# Side-chain variants of a minibinder against a Kingella protein

The starting design is a helical minibinder of 91 residues, modelled with its fourth helix lying across strands and loops of the target, an integron-associated effector binding protein domain-containing protein from Kingella.

Target sequence: MQTSLPIFRVGGLCATISLENEQENINQLWQDWFSGSLKDTLPAFSTSVYCVRHSYQENGSYTLIIGKLISNDATLPENAADVWLPPQQYHTYSLPEKHHSAAADVWQQILADSELPTRRFKADFETYPAFGEAKIYVGIKGKVEMAEEYF

Starting binder sequence: STEEEQVEELLKTMRKLKSPSQLVAYAVKAIRSGNFSRRAILRAAFLEMRSQGHANSEIELAVLYVYNVASAEDKDIDSRFFQKVLEDFRQ

Backbone model:
């Protein structure tokens, strides 16, 4: 499925992820998230957890943030990083369960999906809401749709 | 007009829109028009996104976008109202 989403900000705990130790580094960041205080101290707009891949490099490494939605007027704690996800079209995938351990298999399916349109490699993200389905969103090339009757 | 009347009027346009990006762009237009209360605009956008079956996280980030626009234009706006609308969605 596809959707267009506006710009938004995620703040949280970040790490650089290398492909050589990718899953171990991802697992470590999740462990650090759950053992740390940011999940409780962030000035979050909602309780849903976001896991964002961004700052992709030519060697395949990227930055990962685990965090929550942050409003423009919020002040982040000193130990938080943030990222702005641009307005994008996304190809979307459902997780079979609402737990981050389910994401790796879905990412393997995404990377093998012959129907996935050309990726932008700006930002991709996973969502873990308290209510509703957990999902992965892959940023794809294309225009963000705008209704013509405004402006 | 009542909040309910404003919501019904907003929904006439919102039902024609397909994505969270389109809905928030219209919500911003509605805010800037001055013709509707921000409460009515938020309720209409939330109800329409839920009616169209958009995922909860998509609704959350769309409502956050509307909050960011509203709070930039009126510093007395409190995010807790927007968060209560999201909580009501969590039935």
């Amino acid at each position: 499925m596809q959707t267009s989403l506006p710009i938004f900000r995620v703040g949280g705990l970040c790490a650089t992820i290398s492909l050589e130790n990718e899953q171990e580094n991802i697992n470590q960041l999740w462990q650090d998230w759950f053992s740390g205080s940011l999940k409780d101290t962030l000035p979050a707009f909602s309780t849903s957890v976001y896991c964002v891949r961004h700052s992709y490099q030519e060697n395949g490494s990227y930055t990962l943030i685990i965090g929550k939605l942050i409003s423009n007027d919020a002040t982040l704690p000193e130990n938080a990083a943030d990222v702005w996800l641009p307005p994008q079209q996304y190809h979307t995938y459902s997780l079979p369960e609402k737990h981050h351990s389910a994401a790796a298999d879905v990412w393997q399916q995404i990377l093998a999906d012959s129907e996935l349109p050309t990726r932008r490699f700006k930002a991709d993200f996973e969502t873990y809401p308290a209510f509703g389905e957990a999902k992965i969103y892959v940023g794809i090339k294309g225009k963000v749709e705008m209704a013509e009757e405004y402006f | 007009s009542t909040e309910e009347e404003q919501v019904e009027e907003l929904l006439k346009t919102m039902r024609k829109l397909k994505s969270p990006s389109q809905l928030v762009a219209y919500a911003v237009k509605a805010i800037r028009s001055g013709n509707f209360s921000r409460r009515a605009i938020l309720r209409a956008a939330f109800l329409e996104m839920r009616s169209q079956g958009h995922a909860n996280s998509e609704i959350e980030l769309a409502v956050l976008y509307v909050y960011n626009v509203a709070s930039a234009e009126d510093k007395d706006i409190d995010s807790r109202f927007f968060q209560k609308v999201l909580e009501d969605f969590r039935q």

On helix 4, binder Leu61 and Leu64 meet largely hydrophobic surface, with polar contacts on either side. Helix 2 sits against the target's terminal segments, while helix 5 helps surround target Phe45.

Nothing here was measured: both the structures and the binding effects are computed predictions. Each variant is built on and compared with the template, the best design so far.

## p.Leu17Asp + p.Leu64Val

Binder Leu17 lies in a loop without lasting target contact, whereas Leu64 rests against target Phe45, Leu69, Ile70 and Ser71. The predicted binding call for the pair is a loss, and the template stays.

Asp17 remains uninvolved, and Val64 no longer reaches target Ile70 or Ser71. Valine is probably too short for this site, although a cost from the new aspartate cannot be excluded.

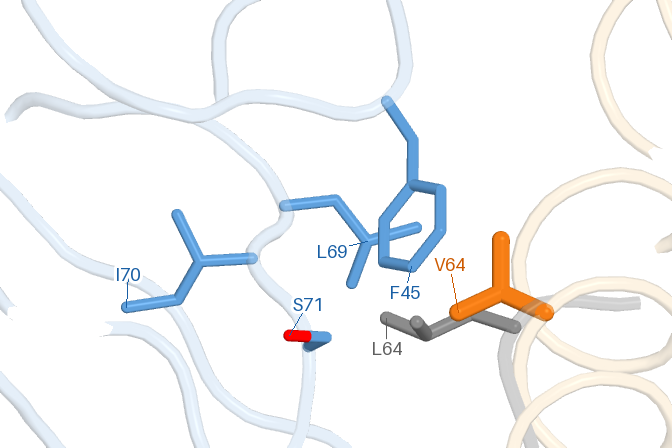
Binder p.Leu64Val beside target Phe45, Leu69, Ile70 and Ser71, with the old side chain gray, the new one orange and target residues blue. In every panel, a dashed line is a polar contact in that particular model; the discussion ignores those that don't recur across predictions.

## p.Asn56Phe

Binder Asn56, at the start of helix 4, hydrogen-bonds to the backbone of target Phe131. With p.Asn56Phe, the binder is predicted to grip about the same, so asparagine stays.

The new ring leans on target Phe131, and nonpolar contact plausibly makes up for the lost hydrogen bond.

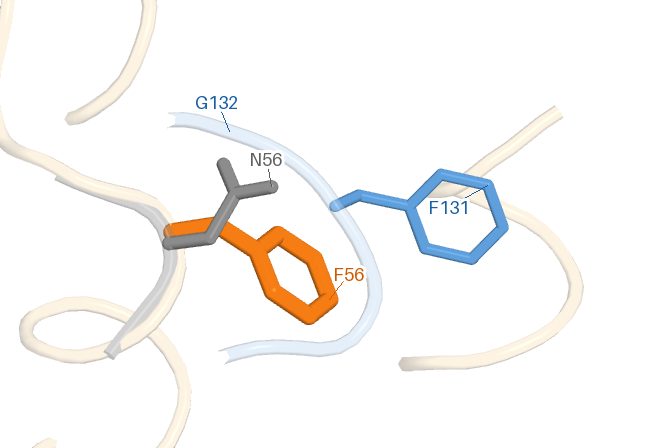
Binder p.Asn56Phe beside target Phe131 and Gly132.

## p.Leu61Phe + p.Tyr67Lys

Binder Leu61 nestles among target Leu5, Pro6, Phe8 and Leu69. Further along helix 4, Tyr67 touches target Phe45 and Ser71 and hydrogen-bonds to Asp73. In the modelled complex, this variant sharply reduces affinity and is dropped.

No reliable arrangement emerges from which to read contacts. Phenylalanine may crowd the pocket, and lysine removes a well-placed ring, but their effects cannot be separated.

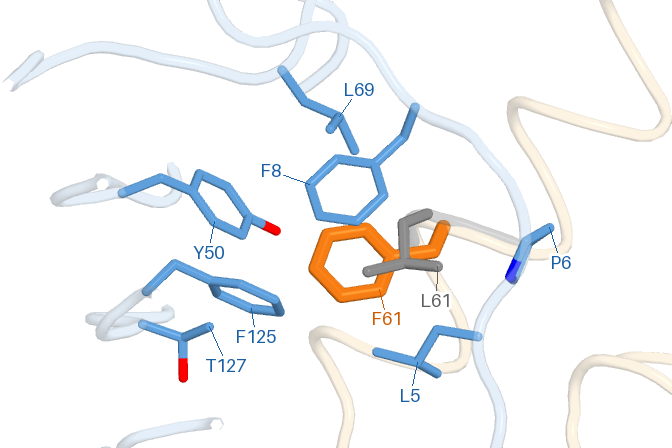
Binder p.Leu61Phe among target Leu5, Pro6, Phe8, Tyr50 and Leu69.

## p.Ala25Arg + p.Phe82Tyr

Binder Ala25 on helix 2 touches target Met146, and Phe82 on helix 5 touches target Phe45. The expected effect is to leave binding as it is, and neither mutation is kept.

Both replacements retain the same partners. Tyrosine preserves the aromatic ring, while arginine apparently finds no use for its charge.

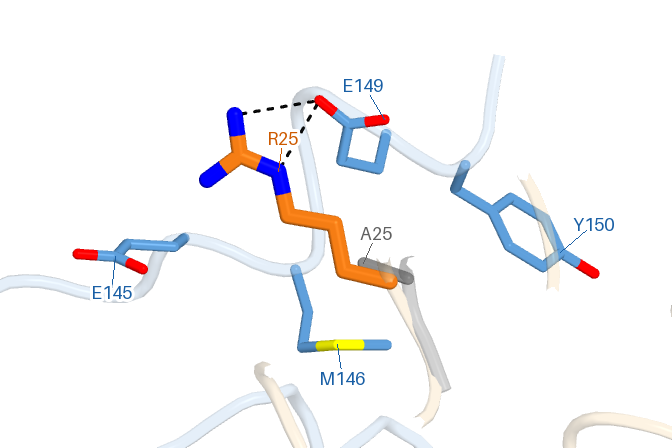
Binder p.Ala25Arg near target Glu145, Met146, Glu149 and Tyr150.

## p.Ser57Glu + p.Arg90Leu

Binder Ser57 on helix 4 hydrogen-bonds to target Thr127 and, through its backbone, to Tyr50. Binder Arg90, ending helix 5, lies against target Phe131. The computed call is no change, so the template stands.

Glu57 touches target Thr127 and hydrogen-bonds to Tyr137, while Leu90 only grazes target Phe131. Neighbouring binder Glu58 loses its salt bridge to target Lys135, so gains and losses may cancel.

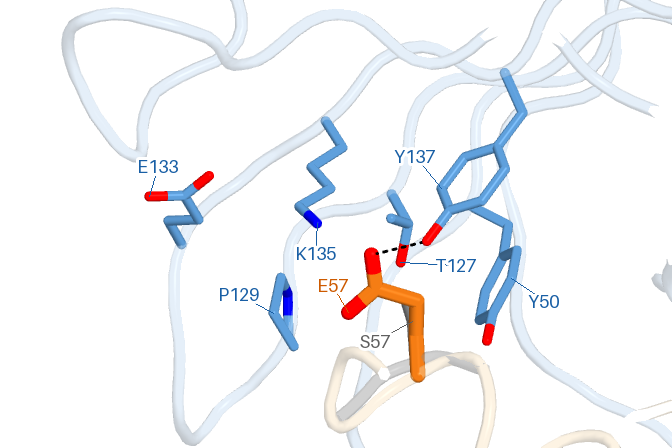
Binder p.Ser57Glu near target Tyr50, Thr127, Lys135 and Tyr137.

## p.Ala25Phe + p.Leu86Lys

Binder Ala25 contacts target Met146, and Leu86 on helix 5 just brushes target Phe45. With both mutations, the modelled grip is about the same, and neither is carried forward.

Phe25 extends to target Ala147 and Lys86 settles against target Phe45, but binder Val63 loses touch with that ring. Contact seems merely to be redistributed.

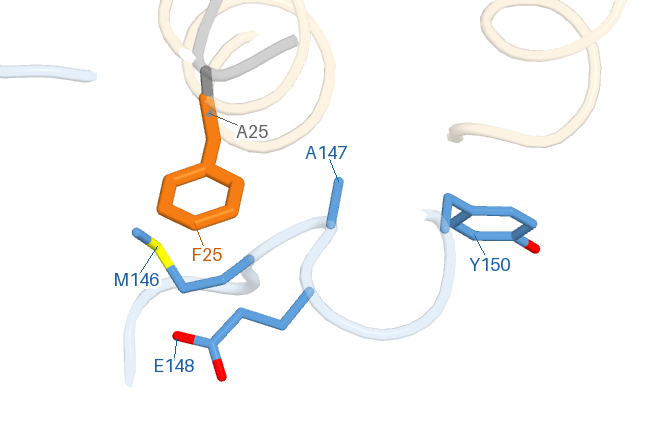
Binder p.Ala25Phe beside target Met146, Ala147, Glu148 and Tyr150.

## p.Glu58Leu + p.Asn68Thr

On helix 4, binder Glu58 touches target Leu5, pairs with Lys135 and hydrogen-bonds to Tyr137. Binder Asn68 hydrogen-bonds to the backbone and side chain of target Asn72. The variant is predicted to be strongly affinity-reducing and is discarded.

The binder can no longer be placed with confidence. Losing polar anchors at both ends of the helix could explain this, though neither mutation can be blamed individually.

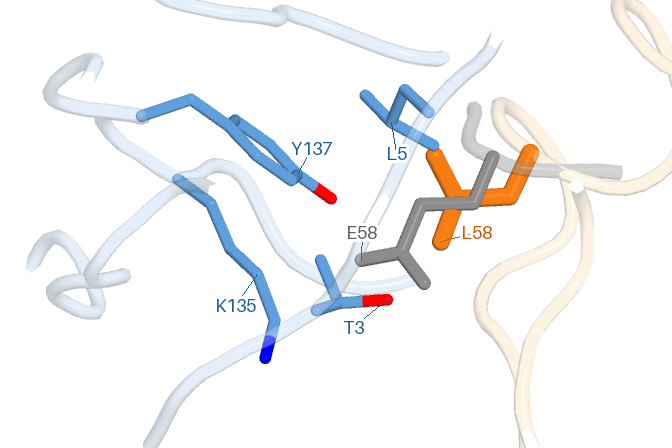
Binder p.Glu58Leu near target Thr3, Leu5, Lys135 and Tyr137.

## p.Leu61Glu + p.Leu86Phe

Binder Leu61 occupies the pocket around target Phe8 and Leu69, while Leu86 sits at the fringe of target Phe45. What this pair does to predicted binding is weaken it greatly, so the template remains.

Again the placement is uncertain. Burying a carboxylate among hydrophobic side chains is the likeliest cost, although Phe86 may contribute.

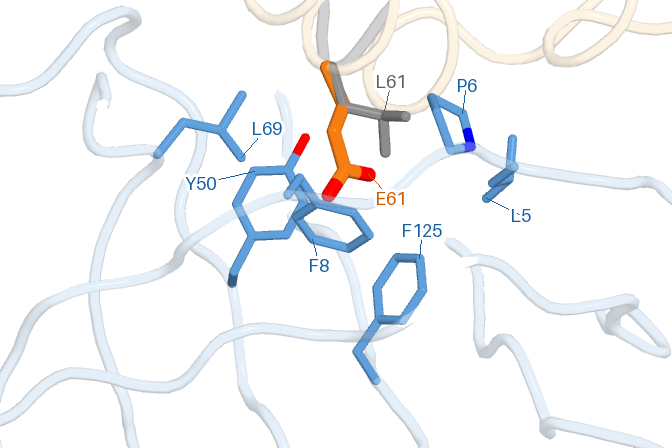
Binder p.Leu61Glu, overlaid on the template's pose, among target Leu5, Pro6, Phe8, Tyr50, Leu69 and Phe125.

## p.Glu58Arg

This mutation reverses the charge of binder Glu58, the partner of target Lys135 and Tyr137. The predicted binding call is no change, and glutamate stays.

The binder shifts: Arg58 hydrogen-bonds to the backbone of target Phe151, and binder Ser21 trades target Ser4 for Glu148. The new arrangement may compensate for the lost salt bridge, which therefore does not look indispensable.

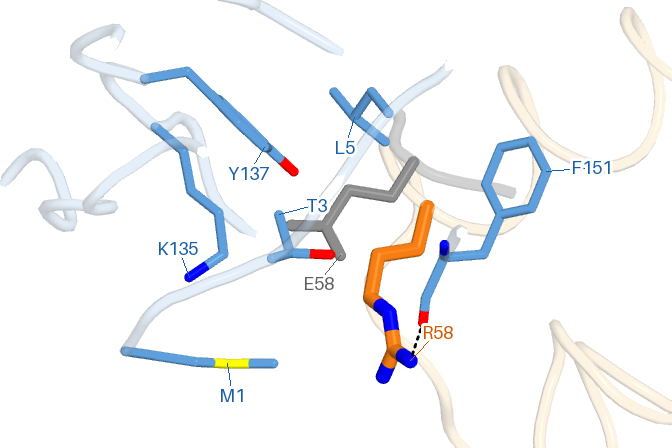
Binder p.Glu58Arg with target Leu5, Lys135, Tyr137 and Phe151.

## p.Gln22Ile

Binder Gln22 on helix 2 rests against target Glu145. With isoleucine there, the binder is expected to hold the target about as well, and the template is unchanged.

Ile22 also reaches target Met146 and Tyr150, but binder Ala25 loses its contact with that methionine. Extra nonpolar surface at this edge appears to buy little.

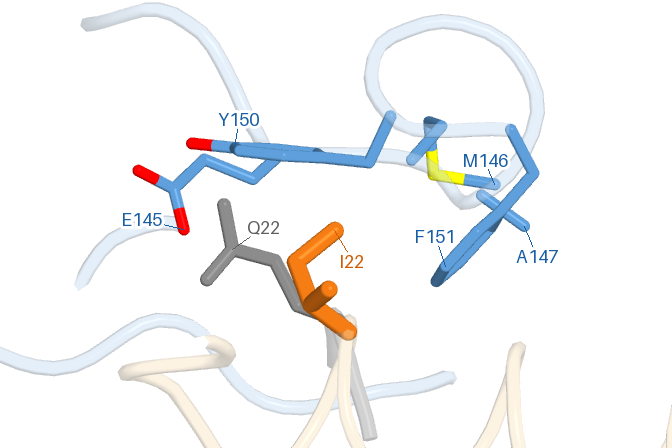
Binder p.Gln22Ile beside target Glu145, Met146 and Tyr150.

## p.Arg90Leu

Binder Arg90, which lies against target Phe131, now changes alone. In the modelled complex this is an affinity-enhancing change, and it enters the template.

Leu90 hardly reaches target Phe131, so its own contacts do not explain the gain. Elsewhere, binder Glu60 and Leu61 engage target Tyr50, but they also do so in variants that bring no benefit. The earlier neutral pairing suggests that p.Ser57Glu offsets the advantage of Leu90.

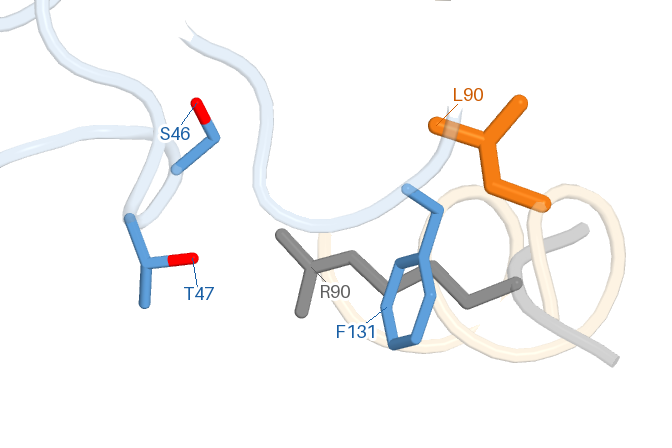
Binder p.Arg90Leu near target Ser46, Thr47 and Phe131.

## p.Ala55Asn + p.Tyr67His

Binder Ala55, in the loop before helix 4, skims target Lys135 and Tyr137. Binder Tyr67 spans target Phe45, Ser71 and Asp73. The computed effect of the pair is to weaken binding, and it is set aside.

Asn55 gains contact with target Lys135 and a hydrogen bond to the backbone of Glu133. His67, however, retains only target Phe45. Its shorter reach, with the hydrogen bond to target Asp73 gone, may outweigh what the loop adds.

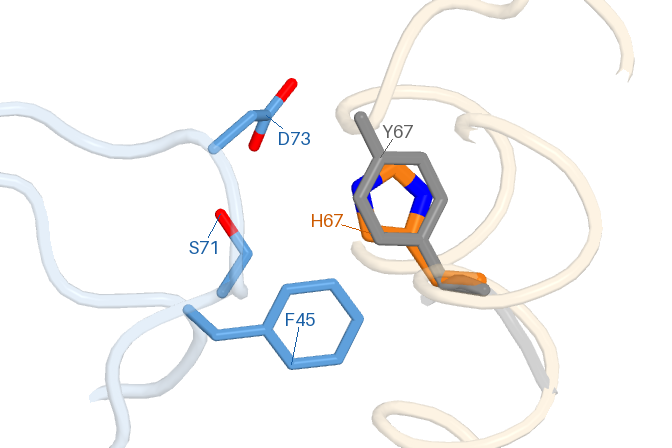
Binder p.Tyr67His beside target Phe45, Ser71 and Asp73.

## p.Phe82Thr

Binder Phe82 meets target Phe45 ring to ring. The predicted call for threonine is a loss, so phenylalanine stays.

Thr82 still touches that target residue, but offers less nonpolar surface and is less suited to a helix. Together with the tolerated tyrosine, this suggests a preference for an aromatic side chain.

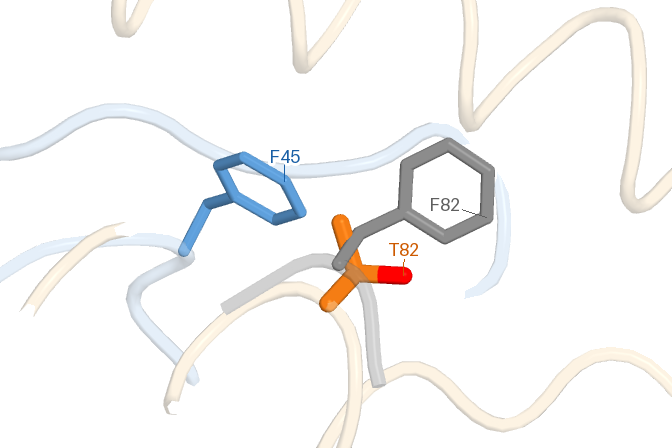
Binder p.Phe82Thr beside target Phe45.

## p.Leu61Ile + p.Tyr65Met

In the current template, binder Leu61 contacts target Phe8, Tyr50, Leu69 and Phe125. One turn along, Tyr65 covers target Pro6 and Ile7. With these mutations the binder is predicted to grip better, and both join the template.

Ile61 keeps the leucine's partners and adds target Pro6, while Met65 keeps those of the tyrosine. Binder Ser21 loses its hydrogen bonds to the backbone of target Ser4. A closer hydrophobic fit may more than repay that loss, though the credit belongs to the pair.

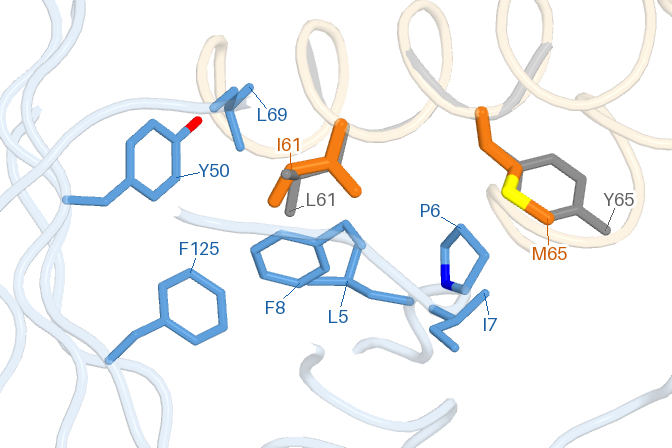
Binder p.Leu61Ile + p.Tyr65Met among target Pro6, Ile7, Phe8, Tyr50, Leu69 and Phe125.

## p.Phe46Met + p.Ser79Lys

Binder Phe46 on helix 3 makes no persistent target contact, and Ser79 on helix 5 scarcely reaches target Phe45. The variant enhances computed affinity and becomes the template.

Lys79 lies along target Phe45, hydrogen-bonds to Ser71 and forms a salt bridge with Asp73. Lysine suits a ring beside an acid, offering a nonpolar stem and a charged tip. That is the likeliest explanation, although Met46, still off the interface, could act through the binder's fold.

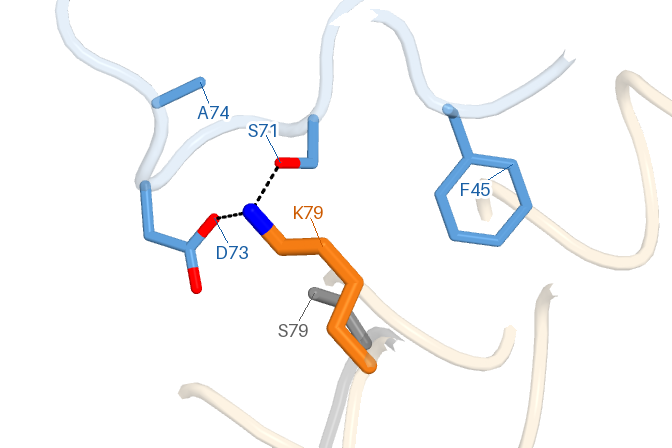
Binder p.Ser79Lys beside target Phe45, Ser71, Asp73 and Ala74.

## p.Leu64Ile + p.Val69Tyr

Binder Leu64 touches target Phe45, Leu69, Ile70 and Ser71, while Val69 on the same binder helix has no regular target partner. The pair is expected to leave binding as it is and is not adopted.

Ile64 preserves the leucine's contacts, unlike the smaller valine. Binder Tyr69 reaches target Ala147 and Phe151 and hydrogen-bonds to Glu148, again suggesting that added contact with the target's tail counts for little.

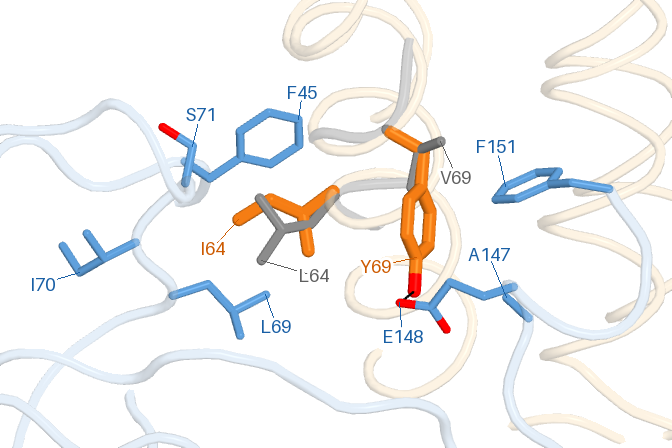
Binder p.Leu64Ile + p.Val69Tyr with target Phe45, Leu69, Ile70, Ser71, Glu148 and Phe151.

## p.Ser21Leu + p.Val69Leu

Binder Ser21 on helix 2 now only skirts target Pro6, Glu145 and Ala147, and binder Val69 remains unengaged. The modelled binding call is no change, so the template holds.

Leu21 meets target Glu145, Met146, Ala147 and Tyr150, and binder Leu69 meets target Phe151, while Met65 loses target Ile7. The tail may be too mobile to reward this extra packing.

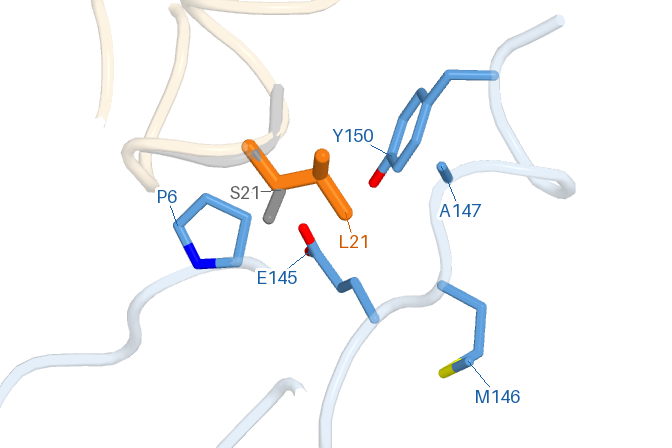
Binder p.Ser21Leu near target Pro6, Glu145, Met146, Ala147 and Tyr150.

## The resulting design and what the target wants

The best design overall carries p.Phe46Met + p.Leu61Ile + p.Tyr65Met + p.Ser79Lys + p.Arg90Leu. Its predicted binding is far better than that of the start, and its interface is confidently modelled.

Final binder sequence: STEEEQVEELLKTMRKLKSPSQLVAYAVKAIRSGNFSRRAILRAAMLEMRSQGHANSEIEIAVLMVYNVASAEDKDIDKRFFQKVLEDFLQ

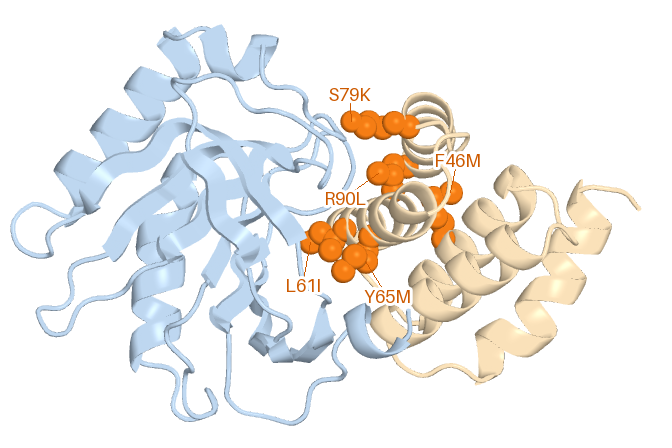
The whole final complex, with the target pale blue, the binder pale orange and side chains that differ from the start as orange spheres.

The predictions favor an interface carried by binder helices 4 and 5. At its centre, position 61 suits a branched aliphatic residue for the pocket around target Phe8, with isoleucine faring best in combination with Met65. Position 64 suits leucine or isoleucine.

Around target Phe45, they favor tyrosine at binder position 67, an aromatic ring at 82 and lysine at 79 (tested only alongside Met46), with Tyr67 and Lys79 also engaging target Asp73. Leucine is preferred to arginine at 90, for reasons the contacts leave open. Binder Ser57, Glu58, Glu60 and Asn68 supply the flanking hydrogen bonds.

The predictions argue against shrinking binder position 82 and, on the evidence of paired mutations, against charge or aromatic bulk at 61, a smaller residue at 64, lysine or histidine at 67, and replacing Glu58 and Asn68 together. Extra contact with the target's C-terminal tail brings no clear predicted benefit.